# Replacements in an antibody Fv modelled against a hydrogenase

Target (hydrogenase, possibly a single domain of it): MAEYVKKIGVIAYIRKEAKEAQSAFEELGGESGIIAEAYEDLASELEDFPAAEVAPVRHGRWEEADWVEPDYSGFELIRTPKAAWRCSRCCNCFKKELLWKDNYCPNCGARMDGAE

Starting antibody Fv: VH: EVQLQESGPSLVKPSQTLSLTCSVTGDSVSTRRWSWIRKFPGNKLEYMGYIDYDGDTYYHPSLKSRISITRDTSKNQHYLQLSSVTTEDTATYYCANEHRNYWGEGTLVTVSA VL: DIVLTQSPATLSVTPGDSVSLSCRASQSIYNGLHWYQQKSHESPRLLIKYASQSLSGIPSRFSGSGSGTDFTLSINSVETEDFGMYFCQQRFAGLKTFGGGTKLEIK

A model of the two together, with the target as the first chain:
């Protein structure tokens, strides 16, 4: 699985390192001056790197719930206790016999690992 | 396709203020260091100064009393002002981003009575 | 200020010759030197970064060497499009000052 970082955060880190190298140069001289320049150059180049198009991963868990459906006539609701799995993220319900605690919610795509 | 374009008057009288604009397209003026560099008759280059991504400026010591570099992020432009000019300020003026090696075409400014 | 002294001031050559241009710094700048070419009515063009780093799109006949205070730009087999001004620039400290330039001209 590919790993991603926030581009603006990486650039800010490099610019911080550039300022620290510049400060070391002003205090002590030496190679820190060229190091500061190299960090500024790198930060500037990264500004041009294309950003990947990504979305945050959503997380959820399966919760036991009642299954509710219309009766044969359509005028009443039948409640079958503990016959469904409900997604904790989107609240959609699925019959237990049609769903075996899938890794992802079929309705909203949340990863069903319980992490938050 | 970053492009830099200098604009302003080509003739300035002694003692006046030289004012130039650098228009930037294809890049953001607020995220980079932008420099002004000039070339004198006789082919000598002088690094005049820059404005950094955070708005801080740095100027050549010999120009510090009469130079100002500013920017307008809403217009995506940066500016050079050089006050109290003399005929020795006659030069071709470039705006640049050296880290990315972007240069404007340059504009000749003649200081003459 | 760091002073860069370029020599010779003018270098007259025939296409096909190989040449070396010198840049000397008034103090050590480590590898913090760039080389530029500027032809008439053009903007400067970066040839070499950090004394010796090649750049994409620059002919391989251009190379740089040196560190500390003494730097050299070499052009192997000069071509007719190479005539013009050559500048060194220090990238080590303060404002990034330029040398006085070397004019490369046809003999």
């Amino acid at each position: 699985m590919a790993e991603y970082v926030k581009k603006i955060g990486v650039i800010a880190y490099i610019r911080k390192e550039a300022k620290e190298a510049q400060s070391a140069f002003e205090e002590l001289g030496g190679e820190s001056g060229i190091i500061a320049e190299a960090y500024e150059d790198l930060a500037s180049e990264l500004e041009d790197f294309p950003a990947a198009e990504v979305a945050p991963v959503r997380h959820g868990r399966w919760e036991e719930a009642d299954w509710v459906e219309p009766d044969y006539s359509g005028f009443e609701l039948i409640r079958t206790p503990k016959a469904a799995w409900r997604c904790s993220r989107c609240c959609n319900c699925f019959k237990k016999e049609l769903l075996w605690k899938d890794n992802y919610c079929p309705n909203c795509g949340a990863r069903m690992d319980g992490a938050e | 396709e970053v492009q830099l374009q200098e604009s302003g008057p080509s003739l300035v009288k002694p003692s006046q203020t030289l004012s130039l604009t650098c228009s930037v397209t294809g890049d953001s003026v607020s995220t980079r260091r932008w420099s002004w560099i000039r070339k004198f008759p006789g082919n000598k280059l002088e690094y005049m100064g820059y404005i950094d991504y955070d708005g801080d400026t740095y100027y050549h010591p010999s120009l510090k009393s009469r130079i100002s570099i500013t920017r307008d992020t809403s217009k995506n432009q940066h500016y050079l002002q050089l006050s109290s000019v003399t005929t020795e300020d006659t030069a071709t003026y470039y705006c640049a981003n050296e880290h990315r090696n972007y240069w404007g075409e340059g504009t000749l400014v003649t200081v003459s009575a | 200020d760091i002073v860069l002294t370029q020599s010779p001031a003018t270098l007259s050559v025939t296409p096909g010759d190989s040449v070396s241009l010198s840049c000397r710094a008034s103090q050590s700048i480590y590898n913090g030197l760039h080389w530029y070419q500027q032809k008439s009515h053009e903007s400067p063009r970066l040839l070499i970064k950090y004394a010796s780093q090649s750049l994409s799109g620059i002919p391989s006949r251009f190379s740089g060497s040196g560190s500390g205070t003494d730097f050299t730009l070499s052009i192997n087999s000069v071509e007719t499009e190479d005539f013009g001004m050559y500048f060194c620039q220090q990238r080590f400290a303060g404002l990034k000052t330029f040398g006085g330039g070397t004019k490369l001209e046809i003999k």

The site was mostly helical and strongly acidic, with target E37, E40, D41, E45, E47 and D48 surrounding S44. Target R15 and K19 supplied positive charge, while F25, G30 and I34 offered nonpolar surface near E26 and E31.

All structures and binding effects described here were computed, and none were measured. Each variant was compared with the baseline, the best design up to that point. Numbering is sequential along each chain, and residues without a heavy-chain or light-chain label belong to the target.

## 1. Heavy-chain Y102→F + light-chain Y30→S

Heavy-chain Y102 hydrogen-bonded to D48, and light-chain Y30 rested against G30 and E31. Predicted affinity was essentially unchanged, so the starting design remained the baseline. The phenylalanine, lacking a hydroxyl, only grazed D48, and light-chain K49 lost its salt bridge to D41. A new hydrogen bond from the serine to E31 may have offset these losses.

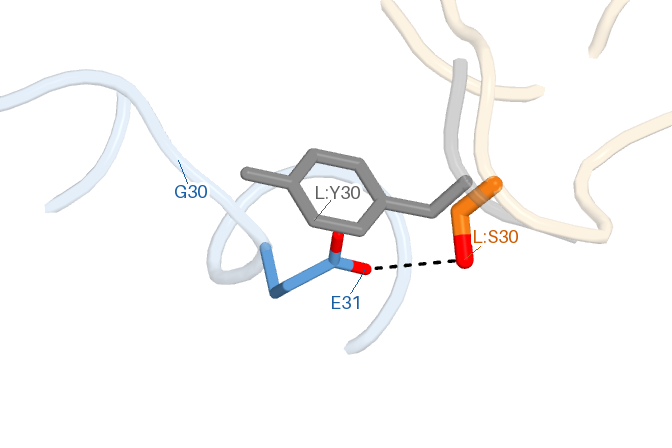
Light-chain Y30→S beside target G30 and E31, with the old side chain gray, the new one orange and target residues blue. Dashes in these pictures mark polar contacts in a single prediction; the text counts only contacts that most of the models share.

## 2. Heavy-chain T31→Y + Y53→M

Both original residues met R15, heavy-chain T31 through a backbone hydrogen bond and heavy-chain Y53 through packing. The pair was predicted to impair binding and was dropped. The variant could not be placed reliably on the target, leaving no contacts to explain the loss or assign it to either replacement.

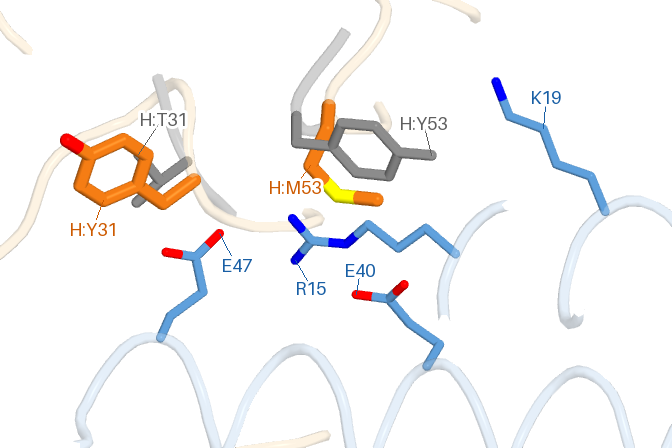
Heavy-chain T31→Y + Y53→M with target R15, K19, E40 and E47.

## 3. Heavy-chain Y53→A + light-chain N31→T

Heavy-chain Y53 lay against R15, while light-chain N31 only brushed I34. This variant was expected to be a weaker binder and was set aside. The alanine still reached R15, and the threonine stayed marginal. Salt bridges to E37 and K19 appeared elsewhere, but heavy-chain Y102 lost its hydrogen bond to D48. Removing the large ring was a plausible cost, although it was not tested alone.

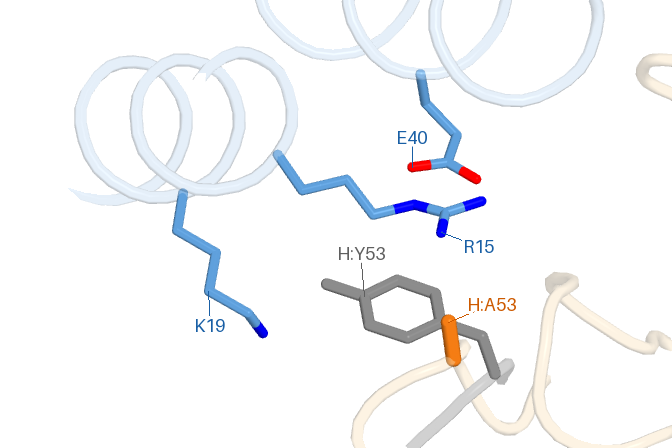
Heavy-chain Y53→A with target R15, K19 and E40.

## 4. Light-chain N31→Y

The asparagine in CDR-L1 had made only glancing contact with I34. The calculation had no real preference between it and tyrosine, and the baseline stood. The ring did pack against I34, but extra nonpolar contact here apparently added little.

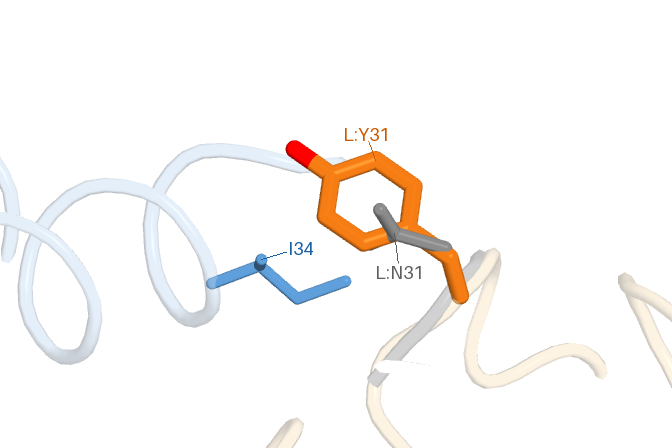
Light-chain N31→Y beside target I34.

## 5. Light-chain N31→P

Proline took the place of the same asparagine at the margin of I34. Predicted affinity held level, and the replacement was not kept. Proline hardly reached I34, but other contacts shifted. Light-chain F92 gained a backbone hydrogen bond with I34, and heavy-chain D52 and Y53 engaged K19. Meanwhile, light-chain Y30 left G30 and E31, and light-chain Y50 lost its hydrogen bond to D41. These changes may have cancelled.

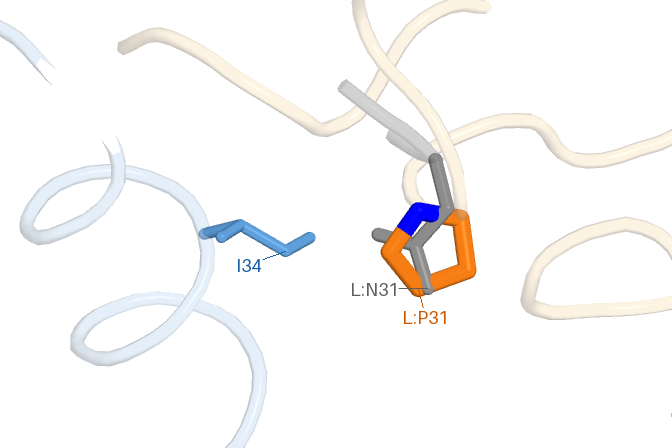
Light-chain N31→P beside target I34.

## 6. Light-chain Y30→L + N31→F

Light-chain Y30 covered G30 and E31, and its neighbor skimmed I34. The variant was expected to bind about as well as the baseline, which was retained. Leucine kept the E31 contact, and phenylalanine settled against I34. As in variant 4, a ring on I34 brought no evident benefit.

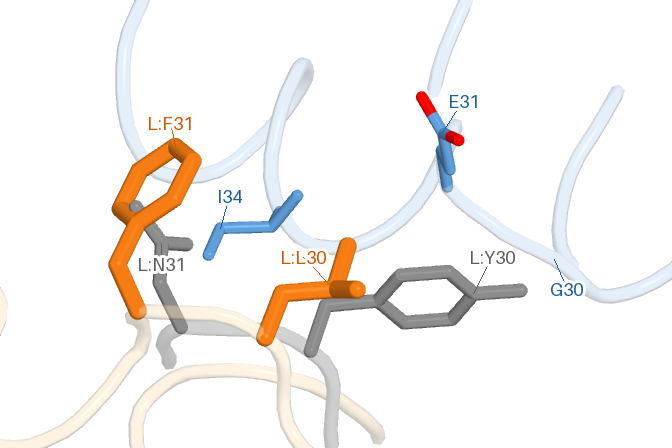
Light-chain Y30→L + N31→F with target G30, E31 and I34.

## 7. Heavy-chain R32→T + Y53→E

Heavy-chain R32 formed a salt bridge with D48 and hydrogen-bonded to the side chain and backbone of S44, while heavy-chain Y53 packed against R15. Predicted affinity decreased sharply, and the variant was discarded. No dependable binding mode emerged. Trading a positive charge for a negative one probably suited this acidic surface poorly, though the two replacements could not be separated.

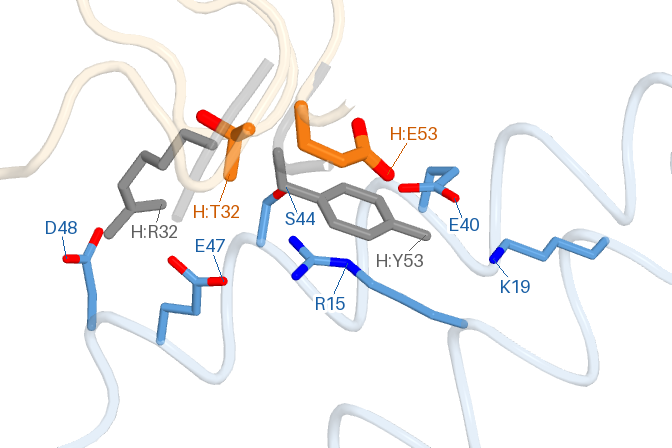
Heavy-chain R32→T + Y53→E with target R15, K19, E40, S44, E47 and D48.

## 8. Light-chain K49→F + K96→Y

Light-chain K49, in the framework, formed a salt bridge with D41, and light-chain K96 formed one with E37. Replacing both was predicted to leave binding much the same, so neither change was adopted. The phenylalanine found no consistent partner, but the tyrosine packed against E37 and hydrogen-bonded to it. Heavy-chain R33 also picked up a salt bridge to E37, which may have compensated for the missing lysines.

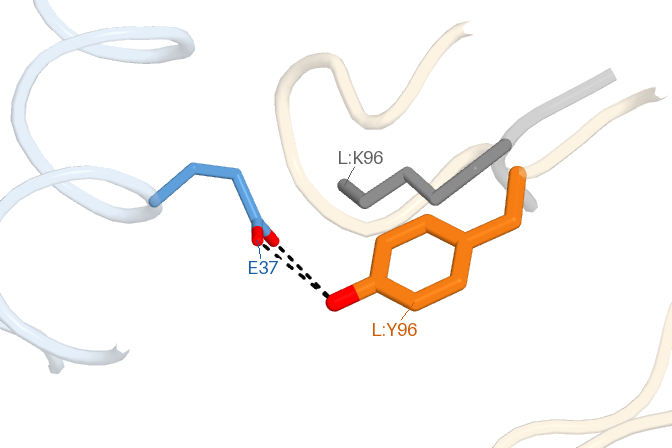
Light-chain K96→Y beside target E37.

## 9. Heavy-chain R32→H + light-chain Q53→T

Heavy-chain R32 bonded to S44 and D48, whereas light-chain Q53 had no regular contact with the target. The calculation favored this pair, and it became the baseline. Histidine hydrogen-bonded to S44 and D48 and packed against S44 and E47, and heavy-chain T31 now reached E47 too. The new threonine stayed clear of the target. A compact polar ring may have fitted better than a flexible arginine, although histidine was not tested alone.

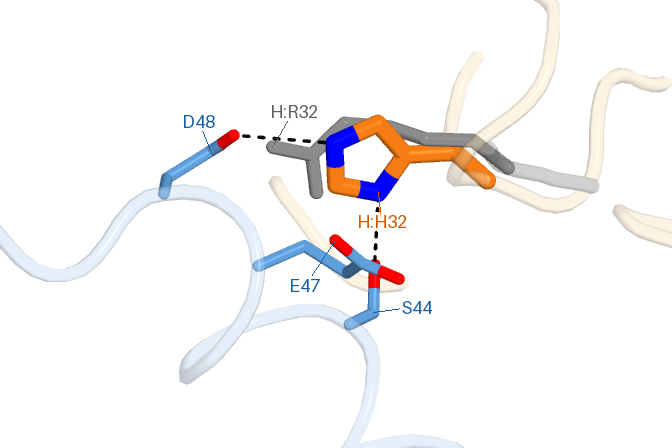
Heavy-chain R32→H with target S44, E47 and D48.

## 10. Heavy-chain H32→L + light-chain Y30→N

Heavy-chain H32 engaged S44, E47 and D48, and light-chain Y30 lay over G30 and E31. This variant was expected to be a much weaker binder and was not pursued. Its placement on the target was uncertain. Leucine cannot make histidine's side-chain hydrogen bonds, and light-chain position 30 had tolerated serine and leucine. That made the heavy-chain replacement the likelier cause, without clearing the asparagine.

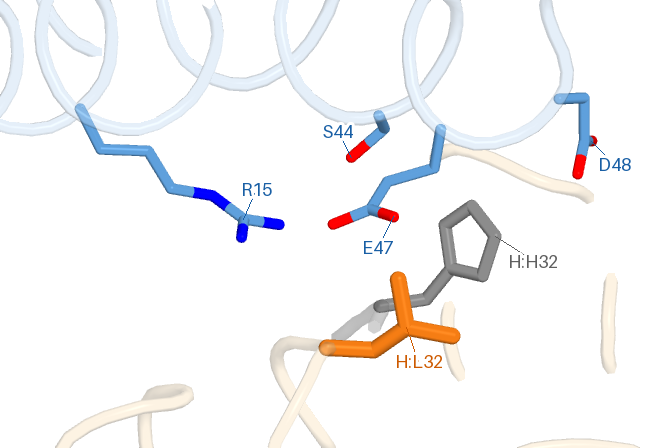
Heavy-chain H32→L with target R15, S44, E47 and D48.

## 11. Heavy-chain R33→I + light-chain G94→K

Heavy-chain R33 formed a salt bridge with E40, and light-chain G94 had no lasting target contact. Predicted affinity increased, and both replacements entered the baseline. Isoleucine packed against E40, while lysine reached E26 in a new salt bridge. Heavy-chain Y53 gained packing and a hydrogen bond at E40, and heavy-chain H99 switched its hydrogen bond from E37 to D41. The gain could have come from a closer fit around E40, the new charge pair, or both.

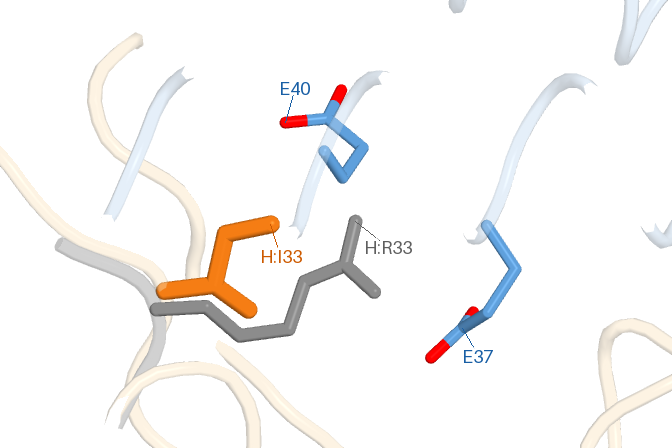
Heavy-chain R33→I with target E37 and E40.

## 12. Light-chain Y30→F

The tyrosine sat against G30 and E31. Removing its hydroxyl made no appreciable difference to predicted binding, and the baseline was unchanged. Phenylalanine covered the same residues, suggesting that the hydroxyl contributed little.

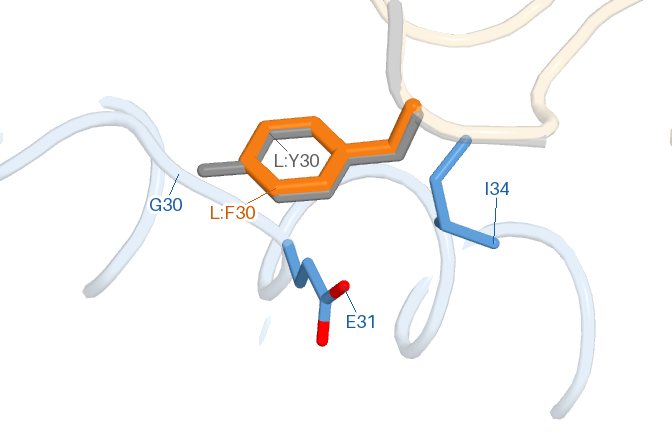
Light-chain Y30→F with target G30, E31 and I34.

## 13. Heavy-chain I33→T + D52→L

Heavy-chain I33 pressed against E40, while heavy-chain D52 had no stable partner in this baseline. The variant was disfavored by the calculation and left behind. Threonine lost hold of the target, and leucine scarcely met K19. Heavy-chain Y53 also came away from E40, and heavy-chain H99 returned its hydrogen bond from D41 to E37. Loosening around E40 probably outweighed a new salt bridge between heavy-chain D56 and K19.

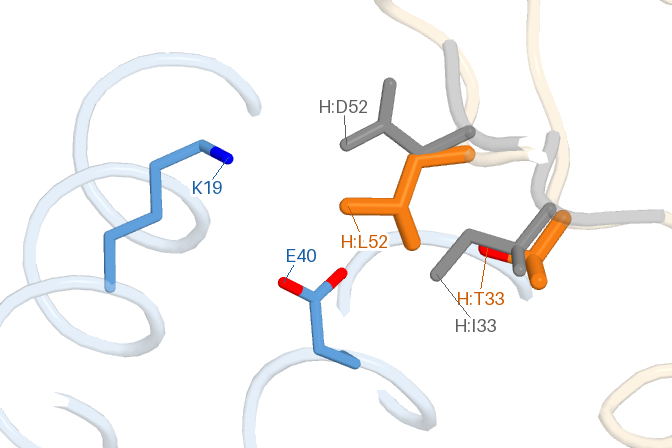
Heavy-chain I33→T + D52→L with target K19 and E40.

## 14. Light-chain R91→D

This CDR-L3 arginine packed against E37 and formed a salt bridge with it. The single replacement was predicted to impair binding severely, so arginine stayed. No trustworthy pose was obtained. Aspartate would remove the salt bridge and bring negative charge toward E37, making repulsion a likely explanation.

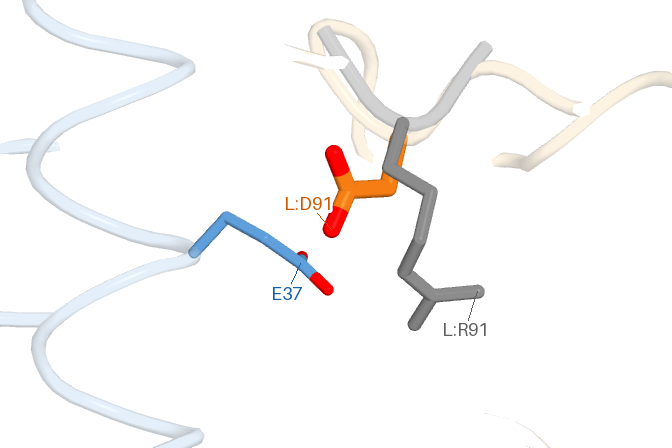
Light-chain R91→D beside target E37, with the variant laid onto the earlier design's pose.

## 15. Heavy-chain Y53→V + light-chain Y30→P

Heavy-chain Y53 now spanned R15, K19 and E40, hydrogen-bonding to E40, and light-chain Y30 contacted G30 and E31. The calculation strongly disfavored the pair, and the baseline held. Valine retained only R15, and proline made no consistent contact. Heavy-chain T31 and H32 also lost packing against E47 and S44, respectively. Valine presumably lacked tyrosine's reach and hydroxyl, though proline may have added to the cost by constraining CDR-L1.

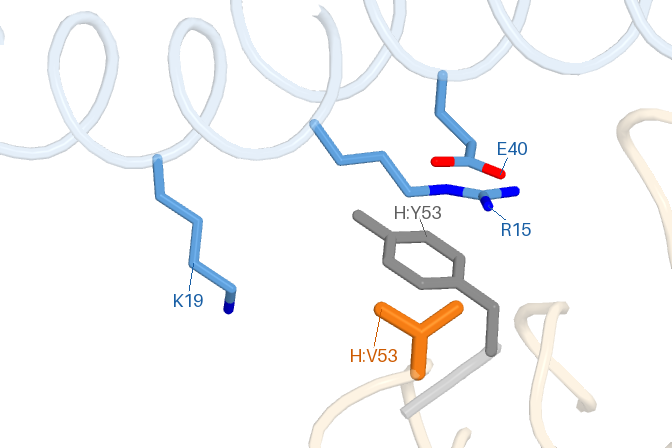
Heavy-chain Y53→V with target R15, K19 and E40.

## 16. Light-chain F92→L

The phenylalanine in CDR-L3 lay against F25, G30 and I34. Leucine was predicted to improve binding and was carried into the baseline. It kept F25 and I34 and contacted G33 in place of G30. Light-chain K94 gained packing against Q22, as did heavy-chain H99 against E37, while light-chain Y50 lost packing against A38. The smaller, branched side chain may have nested more closely against the helix.

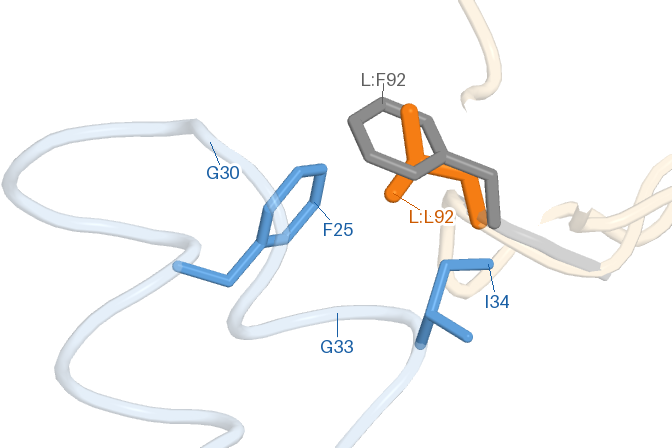
Light-chain F92→L with target F25, G30, G33 and I34.

## 17. Light-chain Y30→F + A93→S

Light-chain Y30 rested on G30 and E31, and light-chain A93 was just within reach of F25. Predicted affinity stayed about the same, and neither replacement was retained. Phenylalanine again preserved the tyrosine's contacts. Serine packed against F25, apparently to little effect.

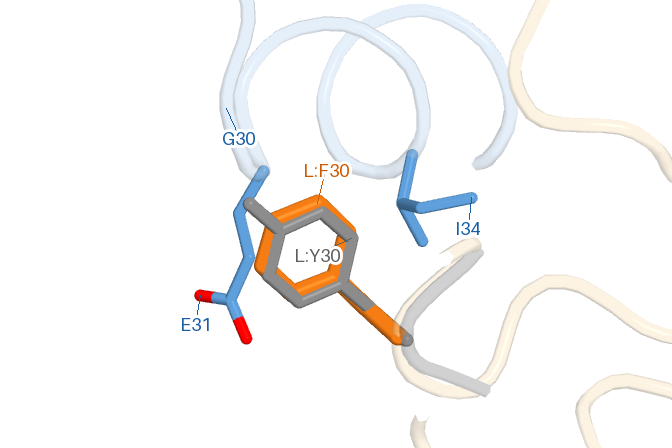
Light-chain Y30→F with target G30, E31 and I34.

## The resulting design

Variant 16 was the best overall, combining heavy-chain R32→H + R33→I with light-chain Q53→T + F92→L + G94→K. It was expected to be a much stronger binder than the starting Fv, and its interface was modelled with confidence.

Final Fv: VH: EVQLQESGPSLVKPSQTLSLTCSVTGDSVSTHIWSWIRKFPGNKLEYMGYIDYDGDTYYHPSLKSRISITRDTSKNQHYLQLSSVTTEDTATYYCANEHRNYWGEGTLVTVSA VL: DIVLTQSPATLSVTPGDSVSLSCRASQSIYNGLHWYQQKSHESPRLLIKYASTSLSGIPSRFSGSGSGTDFTLSINSVETEDFGMYFCQQRLAKLKTFGGGTKLEIK

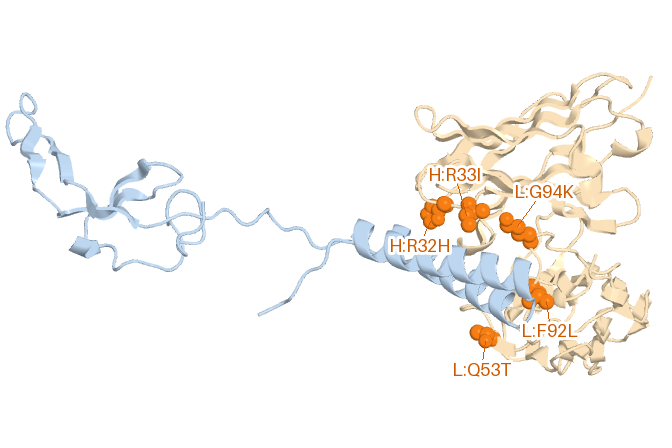
The whole final complex, with the target pale blue, the binder pale orange and side chains that differ from the start shown as orange spheres.

## What the predictions favored against this target

The predictions favored positive charge at particular acidic residues. Light-chain R91 and K96 paired with E37, light-chain K94 with E26, and heavy-chain R100 with D48. Light-chain R91 had the clearest support, whereas light-chain K49 and K96 could be exchanged together for aromatics at little predicted cost.

Elsewhere, fit appeared to matter more than charge. The preferred design had a polar ring, heavy-chain H32, at S44, E47 and D48, and a branched hydrophobe, heavy-chain I33, against E40. Both arrived alongside other replacements. Heavy-chain Y53 offered a long aromatic side chain with a hydroxyl across R15, K19 and E40, while leucine at light-chain position 92 suited F25, G33 and I34. Heavy-chain H99 and light-chain Y50 hydrogen-bonded to D41 but were never varied.

Light-chain positions 30 and 31 accepted several side chains without predicted gain, although variants with asparagine or proline at position 30 fared much worse. The calculations argued most directly against an acid at light-chain position 91, facing E37. With less certainty, because the replacements were paired, they also argued against threonine or leucine at heavy-chain position 32, threonine at heavy-chain position 33, and giving up heavy-chain Y53.